Tuning a minibinder against a bacterial STAS/SEC14 domain-containing protein

This site on a bacterial STAS/SEC14 domain-containing protein poses a problem of mixed chemistry. Methionines and aromatic rings lie beside charged side chains and polar backbone groups, so a binder must cover greasy surface without leaving polar atoms buried and unpaired.

Target sequence: MFTVVKEQGPNVIVEAEGMIHSSDYDVLTPTLEGVVKEHGHANLMIIAEGLKGETPRAMTKDAEFGFGVYKDVKKFALVSDETWLRVAVHMMSPFTGTEEKVFGLDERADAEAWLTA

Starting binder, 65 residues in three helices and their loops: QSKYLHGLLKEYFVNALRIIQYLGKKGNDELLEEFSKNISKASVEELAERFRRIRKRIDPLEEED

All structures and outcomes here are computed rather than measured, with effects on binding judged from the predicted interfaces. Each round mutates the best design so far.

Round 1. Valine in place of Leu9, in the binder's first helix, yields a binder predicted to match the starting design. Both side chains rest against target Phe67, so the shorter one apparently suffices for that contact. Leucine stays.

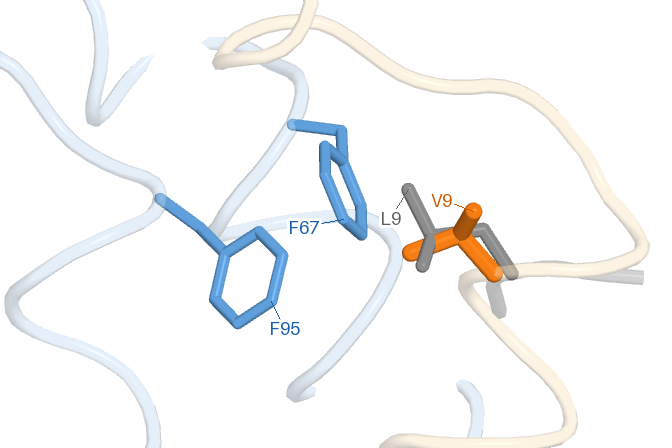
Valine in place of Leu9 near target Phe67 and Phe95, with the old side chain gray, the new one orange and target residues blue. The close-ups each come from a single predicted structure, whose polar contacts are dashed; a bond that most other predictions lack is treated as absent in the text.

Round 2. The variant with alanine in place of both Phe13 and Leu17, and arginine in place of Gln21, is a weaker predicted binder. The original first-helix residues cover a hydrophobic stretch including target Met59, Phe67, Trp84 and Met91. Losing that cover may be costly, but the variant cannot be placed reliably on the target, and it is dropped.

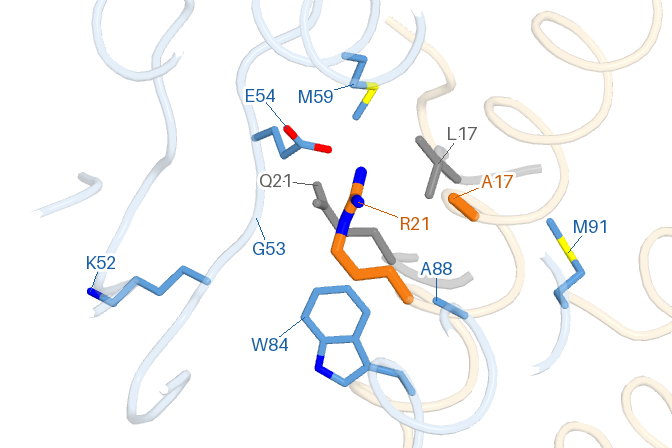
Arginine in place of Gln21 and alanine in place of Leu17, near target Glu54, Met59 and Trp84.

Round 3. Methionine in place of Gln21 is predicted to favor complex formation. It gives up a hydrogen bond to the backbone of target Glu54, but lies against that residue and still meets Gly53, Met59 and Trp84. Elsewhere, binder Tyr12 gains a hydrogen bond to the target's Met91 backbone. Either change could explain the gain, and methionine is kept.

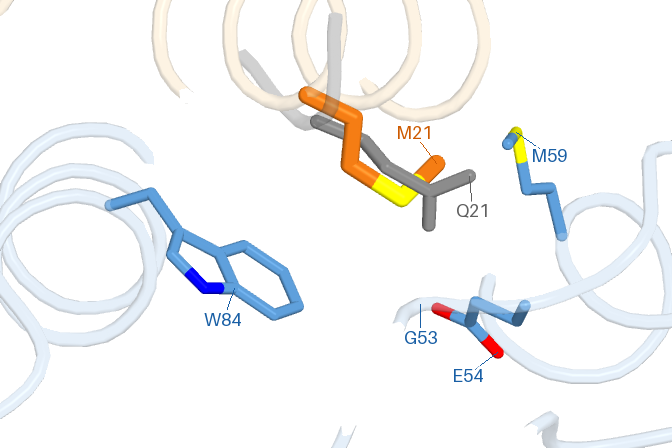
Methionine in place of Gln21, near target Gly53, Glu54, Met59 and Trp84.

Round 4. Bearing alanine in place of Val14, tyrosine in place of Arg18 and glutamine in place of Met21, the binder is predicted to bind more strongly. Glutamine restores the bond to the target's Glu54 backbone, while alanine only grazes Met59. Tyrosine covers target Pro56 and Met59 as arginine does, and a ring may suit those nonpolar partners better. All three carry forward, with the credit unresolved.

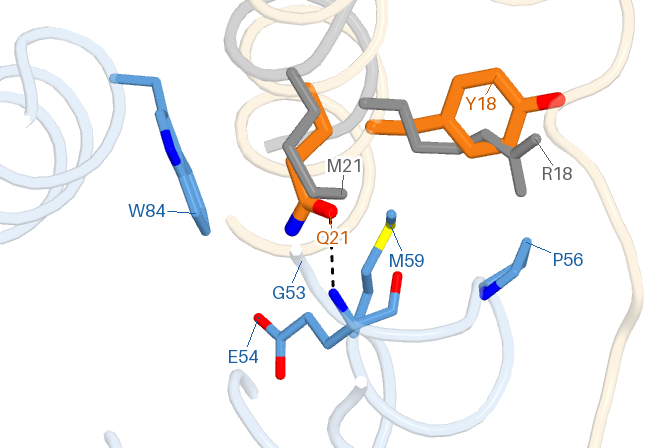
Glutamine in place of Met21 and tyrosine in place of Arg18, near target Glu54, Pro56 and Met59.

Round 5. Isoleucine in place of Phe35, glutamate in place of Phe51 and alanine in place of Glu64 yield a far looser predicted binder. In the second helix, Ile35 still meets target Met91, but third-helix Glu51 scarcely reaches it. Ala64, in the tail, loses faint contacts with target Thr55 and Arg57. Trading a ring for a charge beside methionine is a plausible cost. None is kept.

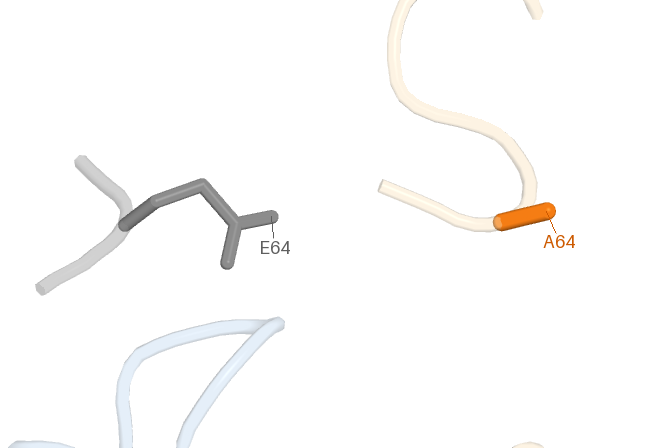
Alanine in place of Glu64, with the old binder laid onto the new pose and no target residue close enough to draw.

Round 6. The variant with tyrosine in place of Phe13 is a stronger predicted binder than the best design so far. The ring keeps its contacts with target Ala63, Phe67, Met91 and Met92, and now also touches Ala88 and hydrogen-bonds to its backbone. The added hydroxyl probably helps by finding a polar partner within a greasy patch. Tyrosine is kept.

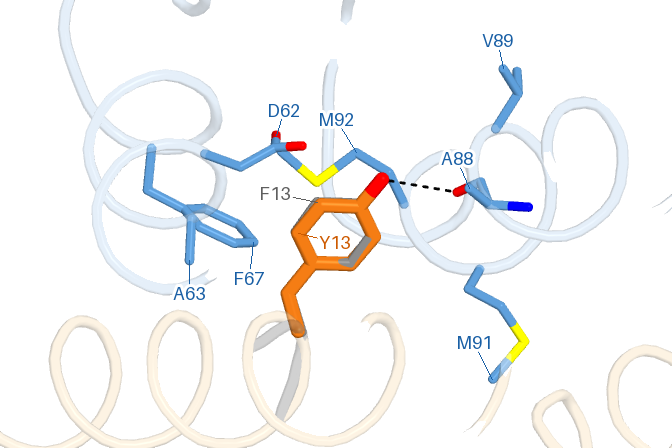
Tyrosine in place of Phe13, near target Phe67, Ala88, Met91 and Met92.

Round 7. Isoleucine in place of His6, leucine in place of Tyr12 and tryptophan in place of Ile39 are expected to strongly disfavor complex formation. The first two lose steady contact, including hydrogen bonds to the target backbone at Phe67 and Met91. The loop tryptophan trades target Pro94 for Phe95, and binder Tyr13 loses its bond too. The missing bonds may explain the decline, and the set is discarded.

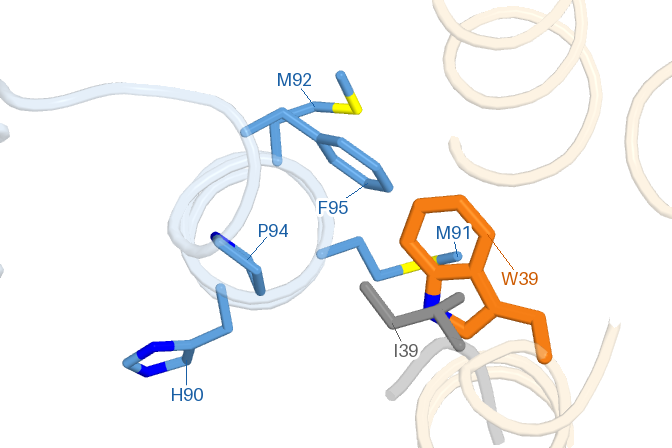
Tryptophan in place of Ile39, near target Met91, Pro94 and Phe95.

Round 8. With arginine in place of Lys10, valine in place of Ala14 and methionine in place of Glu63, the binder is predicted to bind much less strongly. Arginine keeps target Phe67 but loses Ala63 and Glu64. Valine meets target Met59, which the tail methionine only brushes. Binder Tyr13 again loses its bond to target Ala88, a possible cause. None carries forward.

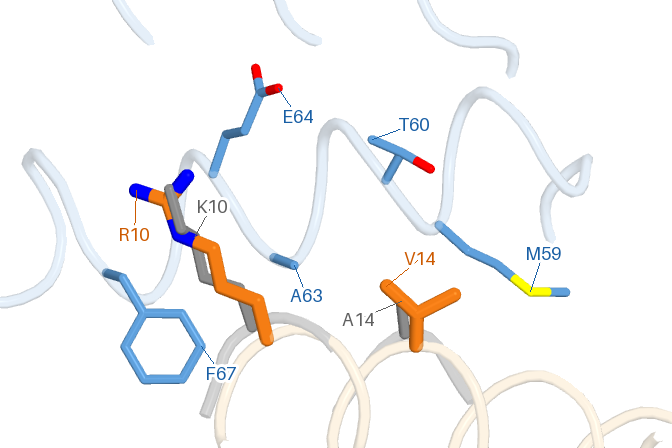
Arginine in place of Lys10 and valine in place of Ala14, near target Met59, Ala63 and Phe67.

Round 9. Isoleucine in place of Ala14, phenylalanine in place of Leu17 and leucine in place of Ile20 yield a much looser modelled binder. Ile14 settles against target Met59, Thr60 and Ala63. Binder Phe17 reaches target Trp84 and Ala88, while binder Leu20 trades target Trp84 for Met91. The added bulk may displace the first helix, since its Tyr13 loses the backbone bond. These are dropped.

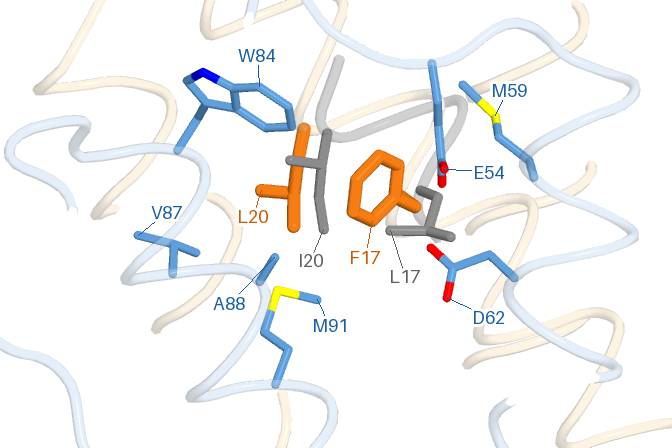
Phenylalanine in place of Leu17 and leucine in place of Ile20, near target Met59, Trp84 and Ala88.

Round 10. The variant with lysine in place of His6, arginine in place of Tyr18 and leucine in place of Glu33 is a weaker predicted binder. The first two keep their partners. In the second helix, Leu33 exchanges a salt bridge with target Arg86 for contact with Thr83. The lost charge pair may matter, though it is not tested alone. Nothing is kept.

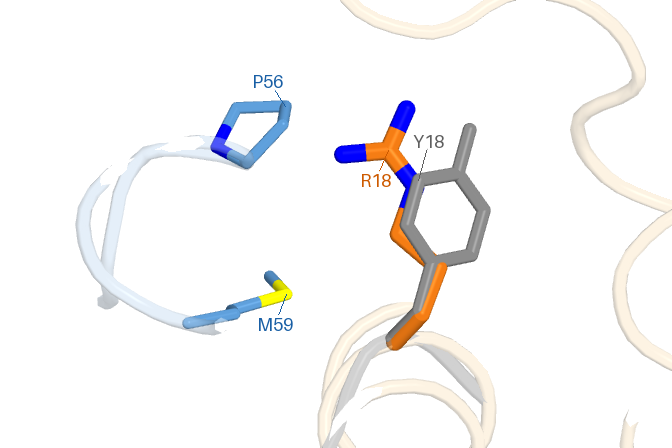
Arginine in place of Tyr18, near target Pro56 and Met59.

Round 11. Isoleucine in place of Lys10, alanine in place of Gly24 and histidine in place of Ser40 are predicted to favor complex formation. Isoleucine covers target Ala63, Glu64 and Phe67 as lysine does. Alanine, generally a better helix former than glycine, adds contact with target Trp84, while loop position 40 still has no steady partner. Binder Gln21 gains a further hydrogen bond to target Glu54. The mutations carry forward together, their shares unknown.

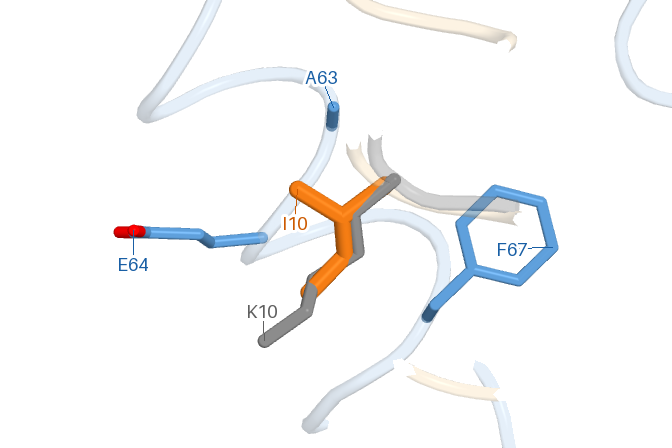
Isoleucine in place of Lys10, near target Ala63, Glu64 and Phe67.

Round 12. Bearing phenylalanine in place of Leu32, in the second helix, the binder is computed to bind far less strongly. The ring keeps target Thr83 and Trp84 and adds Val87, but binder Tyr12 loses its hold on target Met91 and Phe95, hydrogen bond included. Extra bulk here seemingly disturbs the fit elsewhere. Leucine stays.

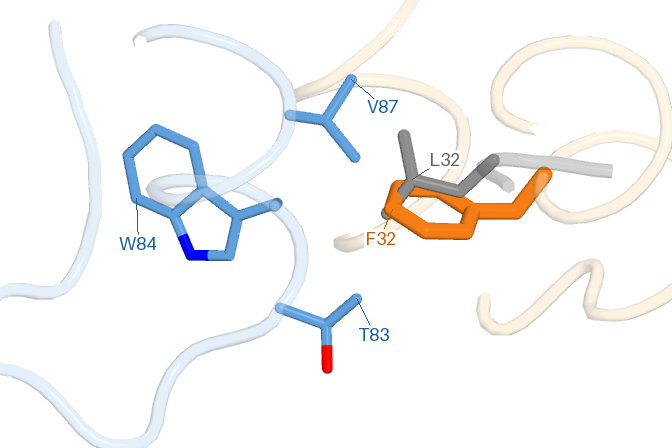
Phenylalanine in place of Leu32, near target Thr83, Trp84 and Val87.

Round 13. Lysine in place of Leu9 yields a binder predicted to be equivalent to the best design so far. It loses target Phe95 but still touches Phe67, perhaps through its hydrocarbon stem. As with valine earlier, the position appears tolerant. Leucine remains.

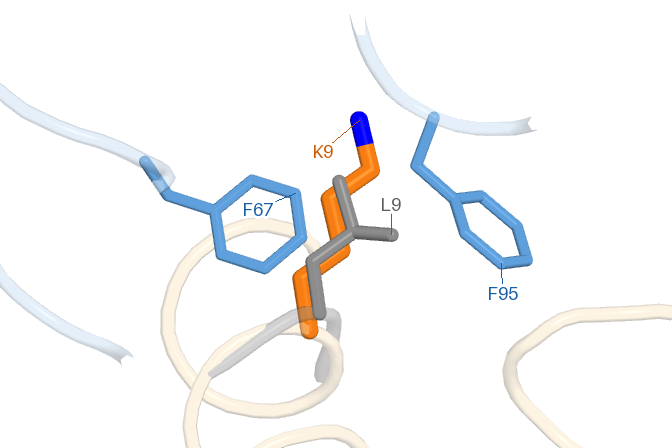
Lysine in place of Leu9, near target Phe67 and Phe95.

Round 14. The variant with valine in place of Ala14 is about equal in predicted binding. Either residue merely skims target Met59, Thr60 and Ala63, which suggests that the accompanying mutations drive the outcomes of rounds 4 and 8. Alanine stays.

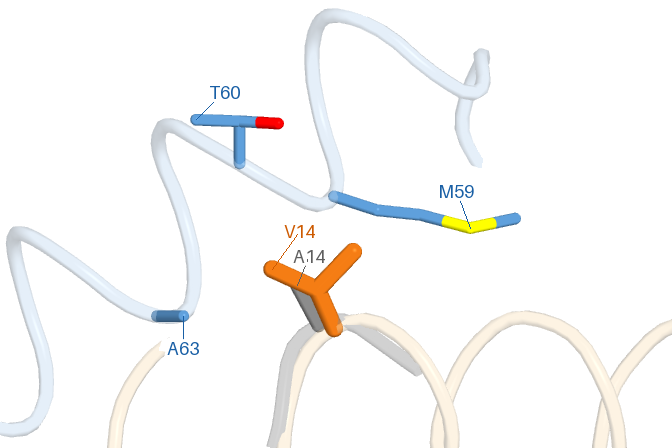
Valine in place of Ala14, near target Met59, Thr60 and Ala63.

Round 15. Alanine in place of Ile20 is expected to leave complex formation essentially unaffected. Packing against target Trp84, Val87 and Ala88 largely disappears, but binder Ala16 and Ser36 now meet target Met91 and may compensate. Isoleucine is retained.

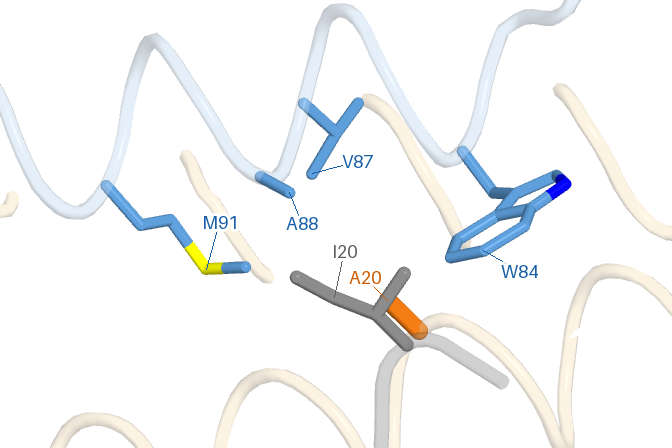
Alanine in place of Ile20, near target Trp84, Val87, Ala88 and Met91.

Round 16. With methionine in place of both Leu17 and Gln21, and glutamine in place of Ser36, the binder is predicted to bind far less strongly. Beforehand, Leu17 lies against target Met59 and Asp62, and the other two positions hydrogen-bond to target Glu54 and His90. No dependable arrangement emerges afterward, so contacts cannot explain the result. Met21 helps in round 3, which cautions against blaming it alone. The set is dropped.

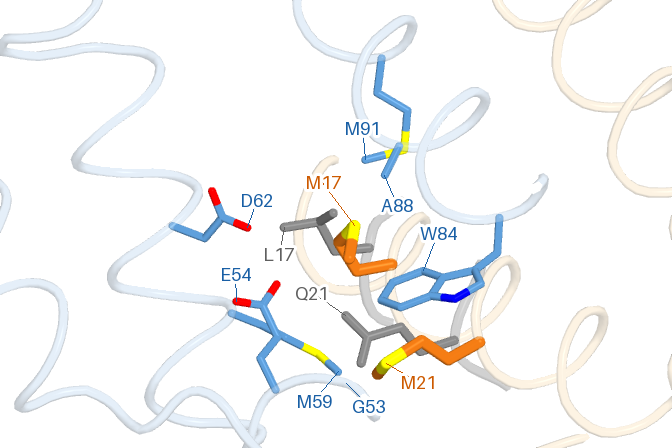
Methionine in place of both Gln21 and Leu17, near target Glu54, Met59, Asp62 and Trp84.

Round 17. Isoleucine in place of Leu17, phenylalanine in place of Leu32 and aspartate in place of Glu62 yield a far looser predicted binder. Isoleucine trades target Asp62 for Glu54, the phenylalanine finds no steady partner, and the tail position has none before or after. Binder Tyr13 loses its bond to target Ala88. Phe32 is a suspect, given round 12, and none is kept.

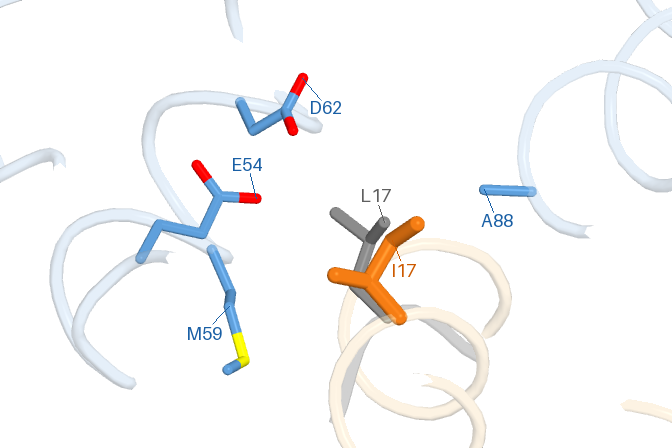
Isoleucine in place of Leu17, near target Glu54, Met59, Asp62 and Ala88.

The best design overall comes from round 11 and is predicted to bind far better than the start, with a confidently modelled interface. Its new residues are Ile10, Tyr13, Ala14, Tyr18, Ala24 and His40.

Final sequence: QSKYLHGLLIEYYANALYIIQYLAKKGNDELLEEFSKNIHKASVEELAERFRRIRKRIDPLEEED

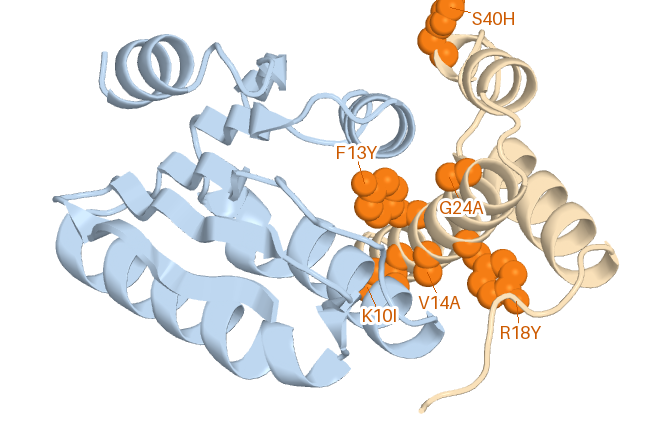
The final complex, with the target pale blue, the binder pale orange and side chains that differ from the start as orange spheres.

Against this target, the predictions favor a first helix that combines nonpolar cover with hydrogen bonds to the target backbone. The clearest case is binder Tyr13, bonded to target Ala88. Binder Tyr12 and Gln21 do likewise at target Met91 and Glu54, though methionine can also serve at position 21. Around them, the favored binder has isoleucine at 10 against target Phe67, leucine at 17 and tyrosine at 18 over target Met59, and alanine at 24 and leucine at 32 beside target Trp84.

Binder positions 9, 14 and 20 tolerate the single mutations tried. The predictions disfavor phenylalanine at 32 and, less conclusively, combinations that replace Leu17, put a charge at 51 or break the bonds made by Tyr12 and Tyr13. They favor added contact where those bonds survive.